Antibody Fv design against a bacterial YCII-related domain-containing protein

This site on a bacterial YCII-related domain-containing protein posed a problem of mixed chemistry. A largely helical stretch set arginines among acidic residues, next to a less polar patch of tyrosine, proline, alanine and cysteine. A binder had to accommodate both signs of charge while covering that patch. All structures and outcomes described here were computed, and none came from an assay.

Target sequence: MPTFITIGYGDEAGYRRLSDERKRAAHARDDELSASGARIGRAGDPIQVRNPDGAGVRVEPGPFLRSTLPIAGFAVIEAEDLDTAIERVSHTPCAMAHGVVEVWPLLP

Starting Fv: VH: QVQLVQSGAEVKKPGSSVKVSCKASGGTFSDDFVSWVRQAPGQGLEYLGEVGLPFGFTNYNKKFKGRVTITADKSTSTAYMELSSLRSEDTAVYYCARDGSDDPDDDGAMSYWGQGTMVTVSS VL: DVVMTQSPLSLPVTLGQPASISCRSSQSLVDDDGDTFLNWFQQRPGQSPRRLIYKVSNRVSGVPDRFSGSGSGTDFTLKISRVEAEDVGVYYCMQFLERLLTFGQGTKLEIK

This is the structural model for those sequences.
Amino acid sequence: MPTFITIGYGDEAGYRRLSDERKRAAHARDDELSASGARIGRAGDPIQVRNPDGAGVRVEPGPFLRSTLPIAGFAVIEAEDLDTAIERVSHTPCAMAHGVVEVWPLLP
Amino acid sequence: QVQLVQSGAEVKKPGSSVKVSCKASGGTFSDDFVSWVRQAPGQGLEYLGEVGLPFGFTNYNKKFKGRVTITADKSTSTAYMELSSLRSEDTAVYYCARDGSDDPDDDGAMSYWGQGTMVTVSS
Amino acid sequence: DVVMTQSPLSLPVTLGQPASISCRSSQSLVDDDGDTFLNWFQQRPGQSPRRLIYKVSNRVSGVPDRFSGSGSGTDFTLKISRVEAEDVGVYYCMQFLERLLTFGQGTKLEIK
Repeated sequence: MPTFITIGYGDEAGYRRLSDERKRAAHARDDELSASGARIGRAGDPIQVRNPDGAGVRVEPGPFLRSTLPIAGFAVIEAEDLDTAIERVSHTPCAMAHGVVEVWPLLP
Repeated sequence: QVQLVQSGAEVKKPGSSVKVSCKASGGTFSDDFVSWVRQAPGQGLEYLGEVGLPFGFTNYNKKFKGRVTITADKSTSTAYMELSSLRSEDTAVYYCARDGSDDPDDDGAMSYWGQGTMVTVSS
Repeated sequence: DVVMTQSPLSLPVTLGQPASISCRSSQSLVDDDGDTFLNWFQQRPGQSPRRLIYKVSNRVSGVPDRFSGSGSGTDFTLKISRVEAEDVGVYYCMQFLERLLTFGQGTKLEIK
């Protein structure tokens, strides 16, 4: 079964403006997704790592990826196809709360 | 129903730090926002910032940049606000507040408030 | 930052008479969906603030119907149709559209 990597970009102000009912529904969708076997996790603080030519490791705090919304979390999901993967993430917190969920097929 | 209980009053010297706790009972701590607001004697409400537990982001009033730290401990359902480099003008009552509502159309912004914690900075 | 400006700052009112409090924001409080994020709070003497009105005109459950809110865009009003002794306190408007929440200066309502 195909694997998809998702990246959730959070709009915290947009989330806070959702009604309590919608906030609960969005988290319930995460719980359902996790119960079906997906691994879901919040994003910690990123670290950049460089070691050109193997000549020495350099570590720099902060994200390399630039976006208008910060990354809130990641998931690893299995789905029959892309359309199914999209449907599974379409009601999760980032998708519902004026944020974004990127869905990346994991190629063999 | 959510109830918020804050730590007791504090007397501090200029240049020191204070850390106020806010323990929640009821509701789901991981699905919420904890906000901090202060009120100097005879003055209005001033927003310090919040921690958003769904995504883990913090947002601070830039007036206090570098001096305010807001954290949360899920295992004890307790939020904390730390204010460093205290000045006499930081003398105020400090409140925590949480969101919540049973109304499907209501964002529930700052519906539940702690009792307040008096912090006195004497020079 | 969104600046919230209230008037009057002090409002003496005769018991049983109406009261009106004005709030103005430095920018529109309307979001992408057309909702307006302006809340009203009451702080009675010696107490923590309590939320009265959300989204301009919606009373929070348990708030007496003598309280009403109105307005649009940047200009908002809280009205008390008939002031009672328990209404003494300070009233604040607050914008809830931007990340950094901001309050008006407060309006102190007093009897007499």

Numbering is sequential along each chain, with binder residues labelled heavy or light. In the starting model, target Arg16 formed salt bridges with heavy Glu50 and Asp99 and hydrogen bonds with heavy Ser35 and Tyr47. Target Arg17 lay mainly against the light chain, and heavy Phe55 and Phe57 covered the less polar patch. Each variant was made from and compared with the template, the best design at that point.

Variant 1. Heavy Phe55Leu with heavy Ser101Asn appeared detrimental to predicted binding. In CDR-H2, Phe55 had packed against target Gly10, Glu12, Tyr15, Ala72, Pro93 and Cys94, while Ser101 in CDR-H3 had made a backbone hydrogen bond to target Asp20. The variant could not be placed reliably, so its contacts were unknown. Leucine may have covered too little of the patch, but either mutation could have been responsible.

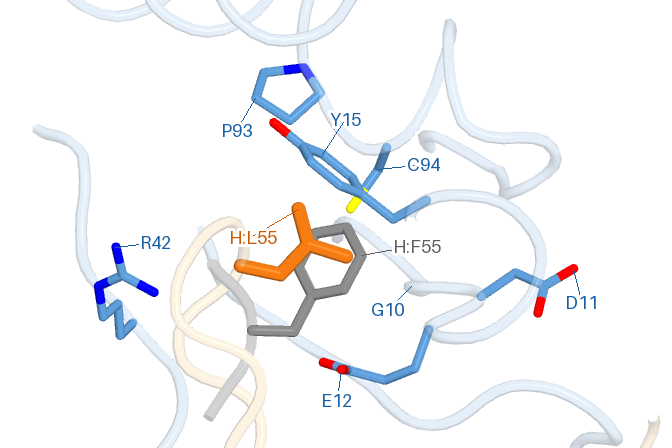
Heavy Phe55Leu near target Glu12, Tyr15, Pro93 and Cys94, with the old side chain gray, the new one orange and target residues blue. In every panel, a dashed line is a polar contact in that particular model; the description keeps to bonds found in a majority of the models.

Variant 2. In this model, heavy Phe55Asp appeared to leave the Fv worse at binding the target. Again no dependable pose emerged. The mutation replaced a broad aromatic ring with a short carboxylate, which probably sacrificed packing and was costly to strip of water near target Glu12. The starting design remained the template.

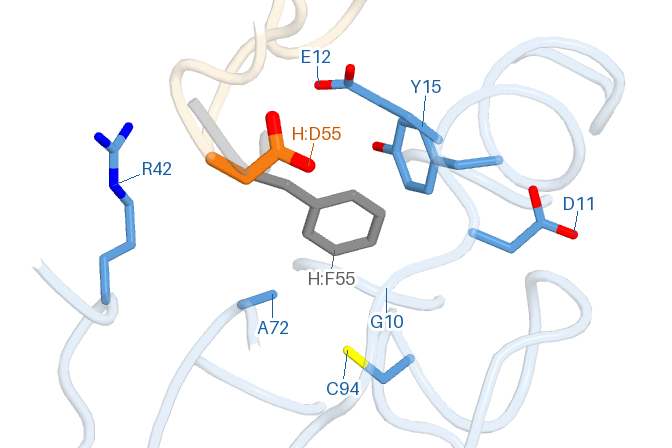
Heavy Phe55Asp, laid onto the earlier design's pose, among target Gly10, Glu12, Tyr15, Ala72 and Cys94.

Variant 3. The Fv carrying light Phe37Tyr and light Phe96Ser was predicted to bind worse and was set aside. Phe37 in CDR-L1 had rested against target Arg17, and Phe96 in CDR-L3 against both Arg16 and Arg17. Aromatic rings suit arginine's flat head and aliphatic stem, so adding a hydroxyl to one ring or removing the other may have disturbed that fit. The pose was too uncertain to show which.

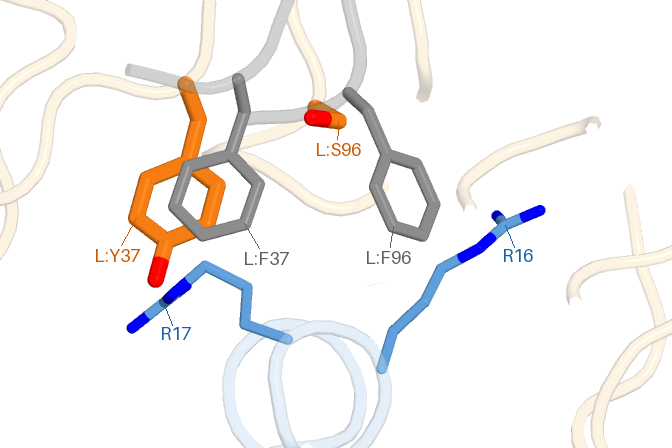
Light Phe37Tyr and light Phe96Ser beside target Arg16 and Arg17.

Variant 4. Heavy Ser35Phe with light Leu97Val appeared inconsequential for predicted binding, and the template stood. In CDR-H1, Phe35 replaced a hydrogen bond to target Arg16 with packing. Light Val97 kept the backbone hydrogen bond to target Arg17 but lost leucine's packing there. Heavy Asp99 moved its salt bridge from target Arg16 to Lys23, and light Asp31 gained packing against Arg17, so gains and losses may have cancelled.

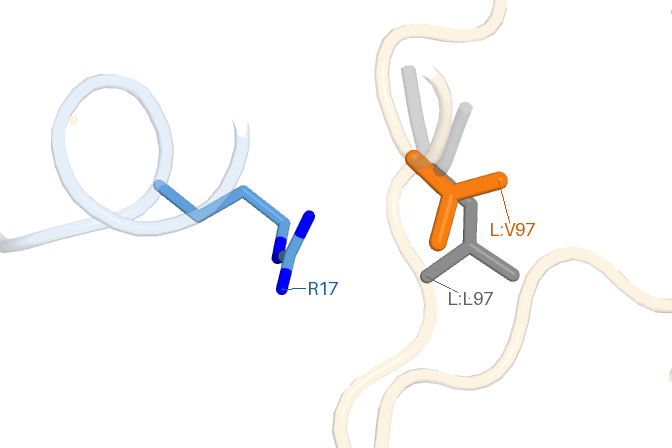
Light Leu97Val beside target Arg17.

Variant 5. In the model, heavy Asp107Tyr with light Asp33Gln left the Fv worse at binding, and neither was kept. Asp107 in CDR-H3 had packed against target Arg17, whereas light Asp33 had only grazed target His98. No trustworthy pose was obtained. Tyrosine's bulk or the loss of negative charge facing an arginine-bearing site were plausible causes, but could not be separated.

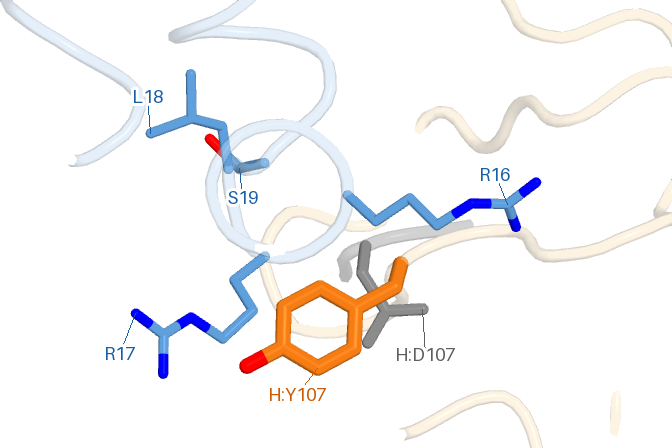
Heavy Asp107Tyr near target Arg16, Arg17, Leu18 and Ser19.

Variant 6. The heavy Pro54Thr variant was predicted to bind better and became the template. Proline in this CDR-H2 position had packed only against target Tyr15. Threonine kept that contact, reached target His27 and Pro93, and hydrogen-bonded to His27. A close approach between the like charges of heavy Lys74 and target Arg42 also disappeared. A small side chain with both a methyl and a hydroxyl seemed well matched to this partly polar edge of the patch.

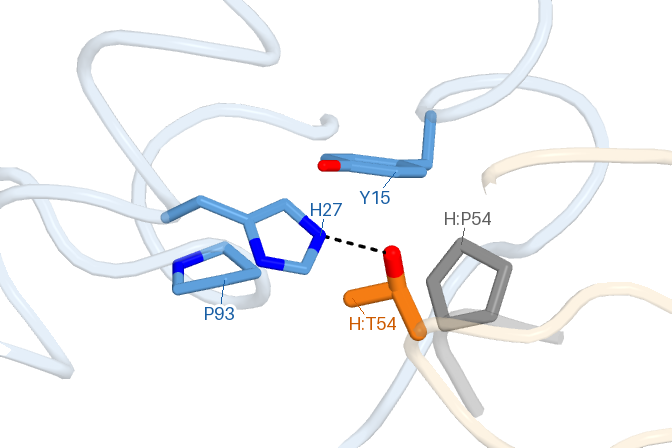
Heavy Pro54Thr with target Tyr15, His27 and Pro93.

Variant 7. Heavy Phe57Leu with heavy Met110Glu appeared detrimental to computed binding, and both were dropped. Phe57 had lain against target Glu12, Pro70 and Ala72, while Met110 in CDR-H3 had scarcely reached target Arg16. The new contacts could not be established with confidence. Lost aromatic coverage or a poorly accommodated charge at the base of CDR-H3 might have accounted for the decline.

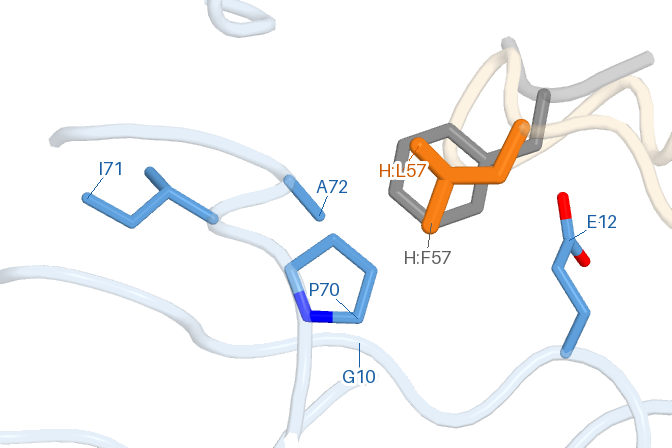
Heavy Phe57Leu near target Glu12, Pro70, Ile71 and Ala72.

Variant 8. As modelled, heavy Gly56Asp left the Fv worse at binding and was not retained. The CDR-H2 glycine had made only glancing contact with target Arg42, whereas aspartate packed against it and formed a salt bridge. However, heavy Leu53 lost its backbone hydrogen bond to Arg42, heavy Tyr47 lost its hydrogen bond to target Arg16, and heavy Lys74 again approached Arg42. The new ion pair apparently did not repay these disturbances, perhaps because the loop relied on glycine's flexibility.

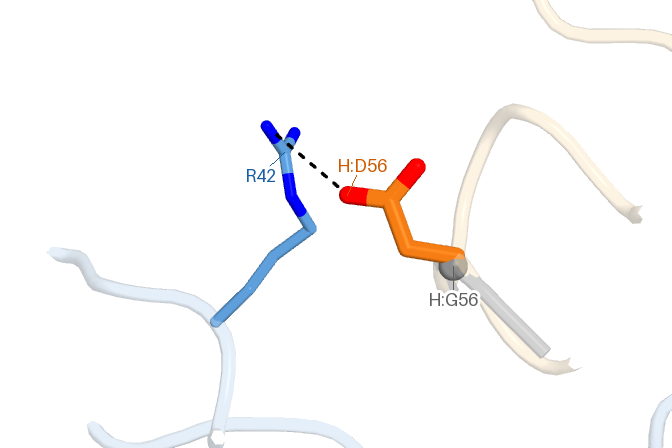
Heavy Gly56Asp beside target Arg42.

Variant 9. The Fv with heavy Asp31Tyr and heavy Asp107Asn was predicted to bind better, and both mutations entered the template. Both aspartates had been marginal contacts in the preceding template. Now Tyr31 in CDR-H1 packed against target His27, and Asn107 against target Arg17. A ring may have offered the histidine more surface, and a neutral amide may have settled more easily into the interface, but the gain belonged to the pair.

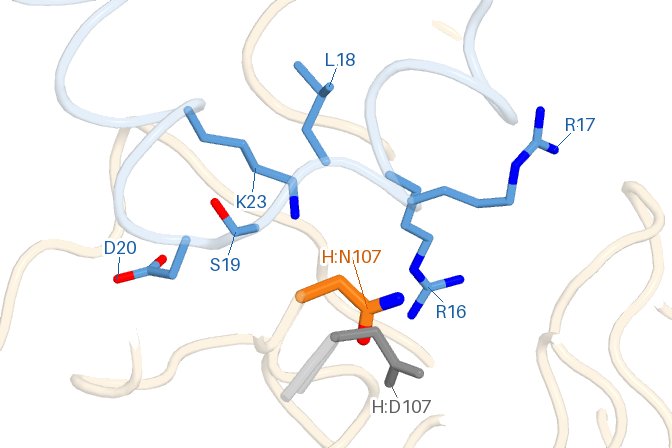
Heavy Asp107Asn near target Arg16, Arg17, Leu18 and Lys23.

Variant 10. Heavy Phe33Glu with heavy Phe55Val appeared severely detrimental to predicted binding and was discarded. Phe33 in CDR-H1 had packed against target Glu12, Tyr15 and Arg16. Glutamate lost the Arg16 contact and brought a like charge near Glu12, as did heavy Glu50. Of the broad footprint of Phe55, valine retained only target Pro93. Hydrogen bonds from heavy Tyr47 to Arg16 and heavy Thr54 to target His27 also vanished. Repulsion and lost packing probably compounded each other.

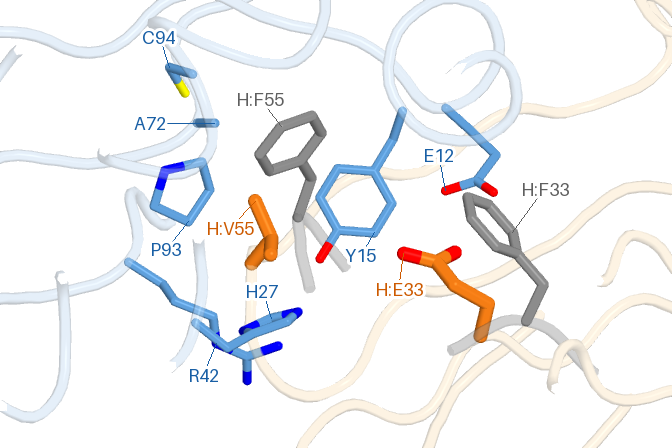
Heavy Phe55Val and heavy Phe33Glu with target Glu12, Tyr15, Ala72, Pro93 and Cys94.

Variant 11. In this model, heavy Thr54Tyr with heavy Asn107Asp appeared to leave the Fv worse at binding, so the template was unchanged. Tyr54 reached target Arg42 and exchanged the hydrogen bond to target His27 for one to Asp30, while heavy Phe55 lost target Pro93. Asp107 gave up packing against target Arg17, and heavy Asp106 lost its backbone bond with target Asp20. Crowding in CDR-H2, loosening of CDR-H3, or both could have explained the result.

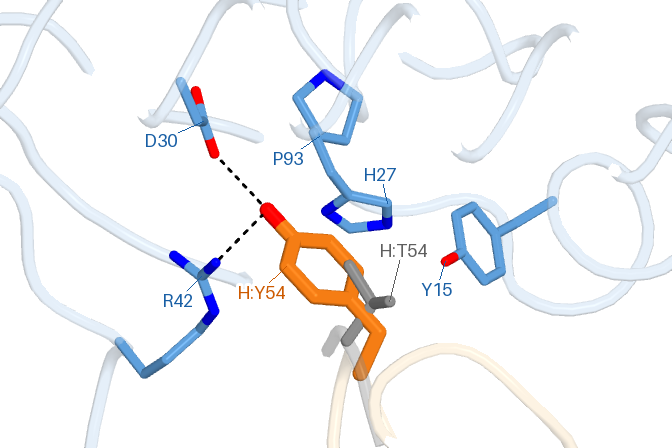
Heavy Thr54Tyr among target Tyr15, His27, Asp30, Arg42 and Pro93.

Variant 12. The Fv with heavy Tyr31Asp and light Phe96Ser was predicted to bind about equally and was not adopted. Heavy Asp31 still packed against target His27. Light Ser96 lost the ring's packing against target Arg16 and Arg17, but light Leu101 gained contact with Arg16 and heavy Asn107 hydrogen-bonded to its backbone. Neither ring seemed essential here. By inference, this pointed toward Asn107 in variant 9 and light Phe37Tyr in variant 3, without isolating either.

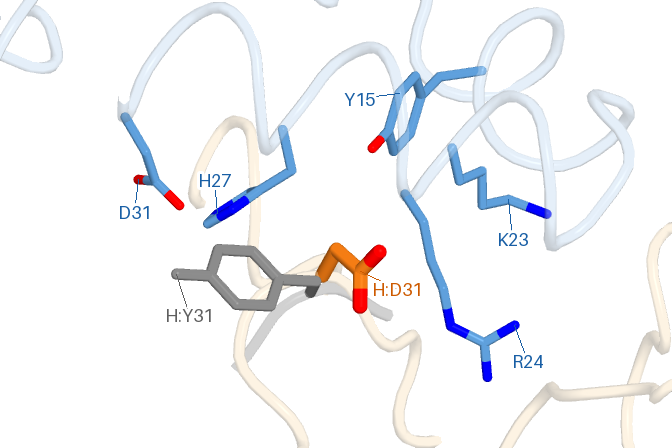
Heavy Tyr31Asp near target Tyr15, Lys23, Arg24, His27 and Asp31.

Variant 13. Heavy Phe33Val with light Arg99Leu appeared beneficial to predicted binding, and both joined the template. Val33 kept packing against target Tyr15 and Arg16 but released Glu12. In CDR-L3, Arg99 had only brushed target Ala13, whereas leucine packed against both Glu12 and Ala13. Heavy Tyr31 gained a backbone hydrogen bond to Tyr15, heavy Phe55 reached target Asp11, and heavy Phe57 exchanged Glu12 for target Ile71. Light Phe96 left both arginines. The smaller nonpolar side chains may together have let the target seat more favorably.

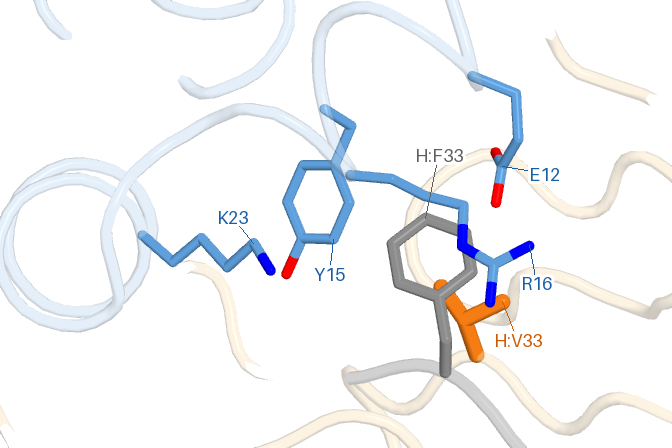
Heavy Phe33Val with target Glu12, Tyr15, Arg16 and Lys23.

Variant 14. As modelled, heavy Pro104Arg with heavy Asn107Thr left the Fv worse at binding, and neither was carried forward. Arg104 kept contacts with target Ser19 and Glu21 but lost proline's backbone-to-backbone hydrogen bonds with Asp20 and Glu21. Thr107 added packing against target Leu18 but lost asparagine's hydrogen bond to the Arg17 backbone. Heavy Glu50 also drew near target Glu12. Proline's rigidity and asparagine's amide may have held CDR-H3 in register with the target backbone.

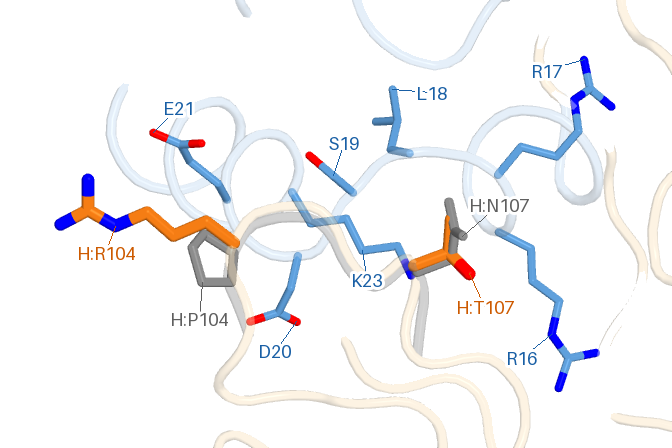
Heavy Asn107Thr and heavy Pro104Arg along target Arg17, Leu18, Ser19, Asp20 and Glu21.

Variant 15. The light Phe37Asp variant was predicted to bind worse, and the template was kept. Phenylalanine had packed against target Arg17, whereas aspartate hardly reached it and formed no salt bridge. Hydrogen bonds from heavy Asn107 and light Leu97 to Arg17 were lost, as was the backbone bond between heavy Pro104 and target Glu21. The ring probably positioned the arginine for its other partners, a role that opposite charge alone did not fill.

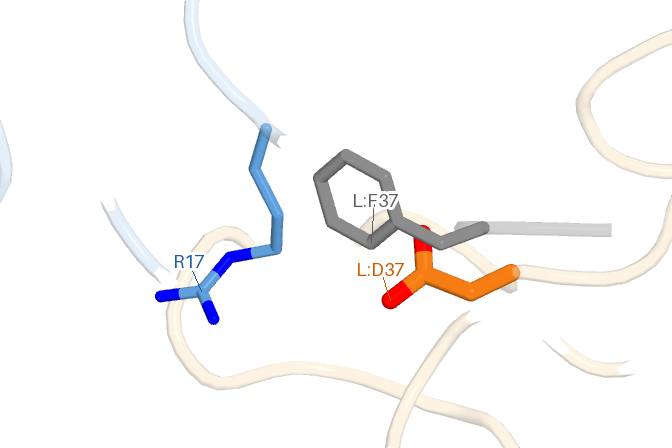
Light Phe37Asp beside target Arg17.

The best design was variant 13, which carried heavy Asp31Tyr, Phe33Val, Pro54Thr and Asp107Asn together with light Arg99Leu. It was predicted to bind far better than the starting Fv, and its interface was modelled with confidence.

Final Fv: VH: QVQLVQSGAEVKKPGSSVKVSCKASGGTFSYDVVSWVRQAPGQGLEYLGEVGLTFGFTNYNKKFKGRVTITADKSTSTAYMELSSLRSEDTAVYYCARDGSDDPDDNGAMSYWGQGTMVTVSS VL: DVVMTQSPLSLPVTLGQPASISCRSSQSLVDDDGDTFLNWFQQRPGQSPRRLIYKVSNRVSGVPDRFSGSGSGTDFTLKISRVEAEDVGVYYCMQFLELLLTFGQGTKLEIK

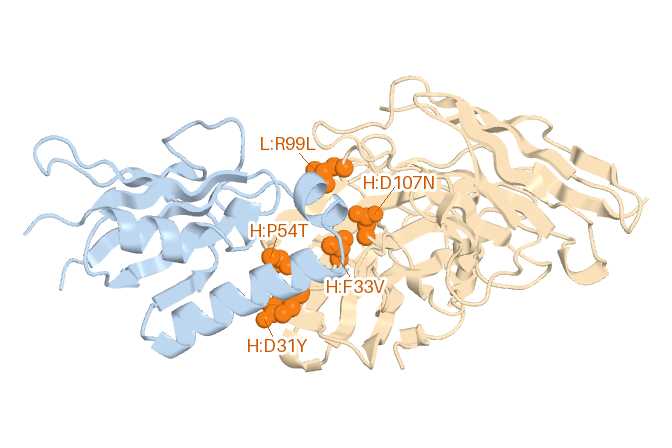
The whole final complex, with the target pale blue, the binder pale orange and side chains that differ from the start as orange spheres.

Overall, the predictions favored aromatic coverage of the target patch around Tyr15, Ala72 and Pro93 by heavy Phe55 and, less certainly, Phe57. Beside them, they favored a small hydrogen-bonding threonine at heavy 54 and glycine at heavy 56. Target Arg16 was held by heavy Ser35, Tyr47, Glu50 and Asp99, and target Arg17 by the charge of light Asp31, the ring of light Phe37 and the backbone of light Leu97. Paired mutations supported heavy Pro104 and Asn107 along the target backbone, and modest nonpolar side chains at heavy 33 and light 99. Rings at heavy 31 and light 96 seemed dispensable. The predictions argued against shrinking heavy 55, probably against bulk at heavy 54 or acids near target Glu12, and against adding an aspartate beside a target arginine at the expense of existing packing and hydrogen bonds.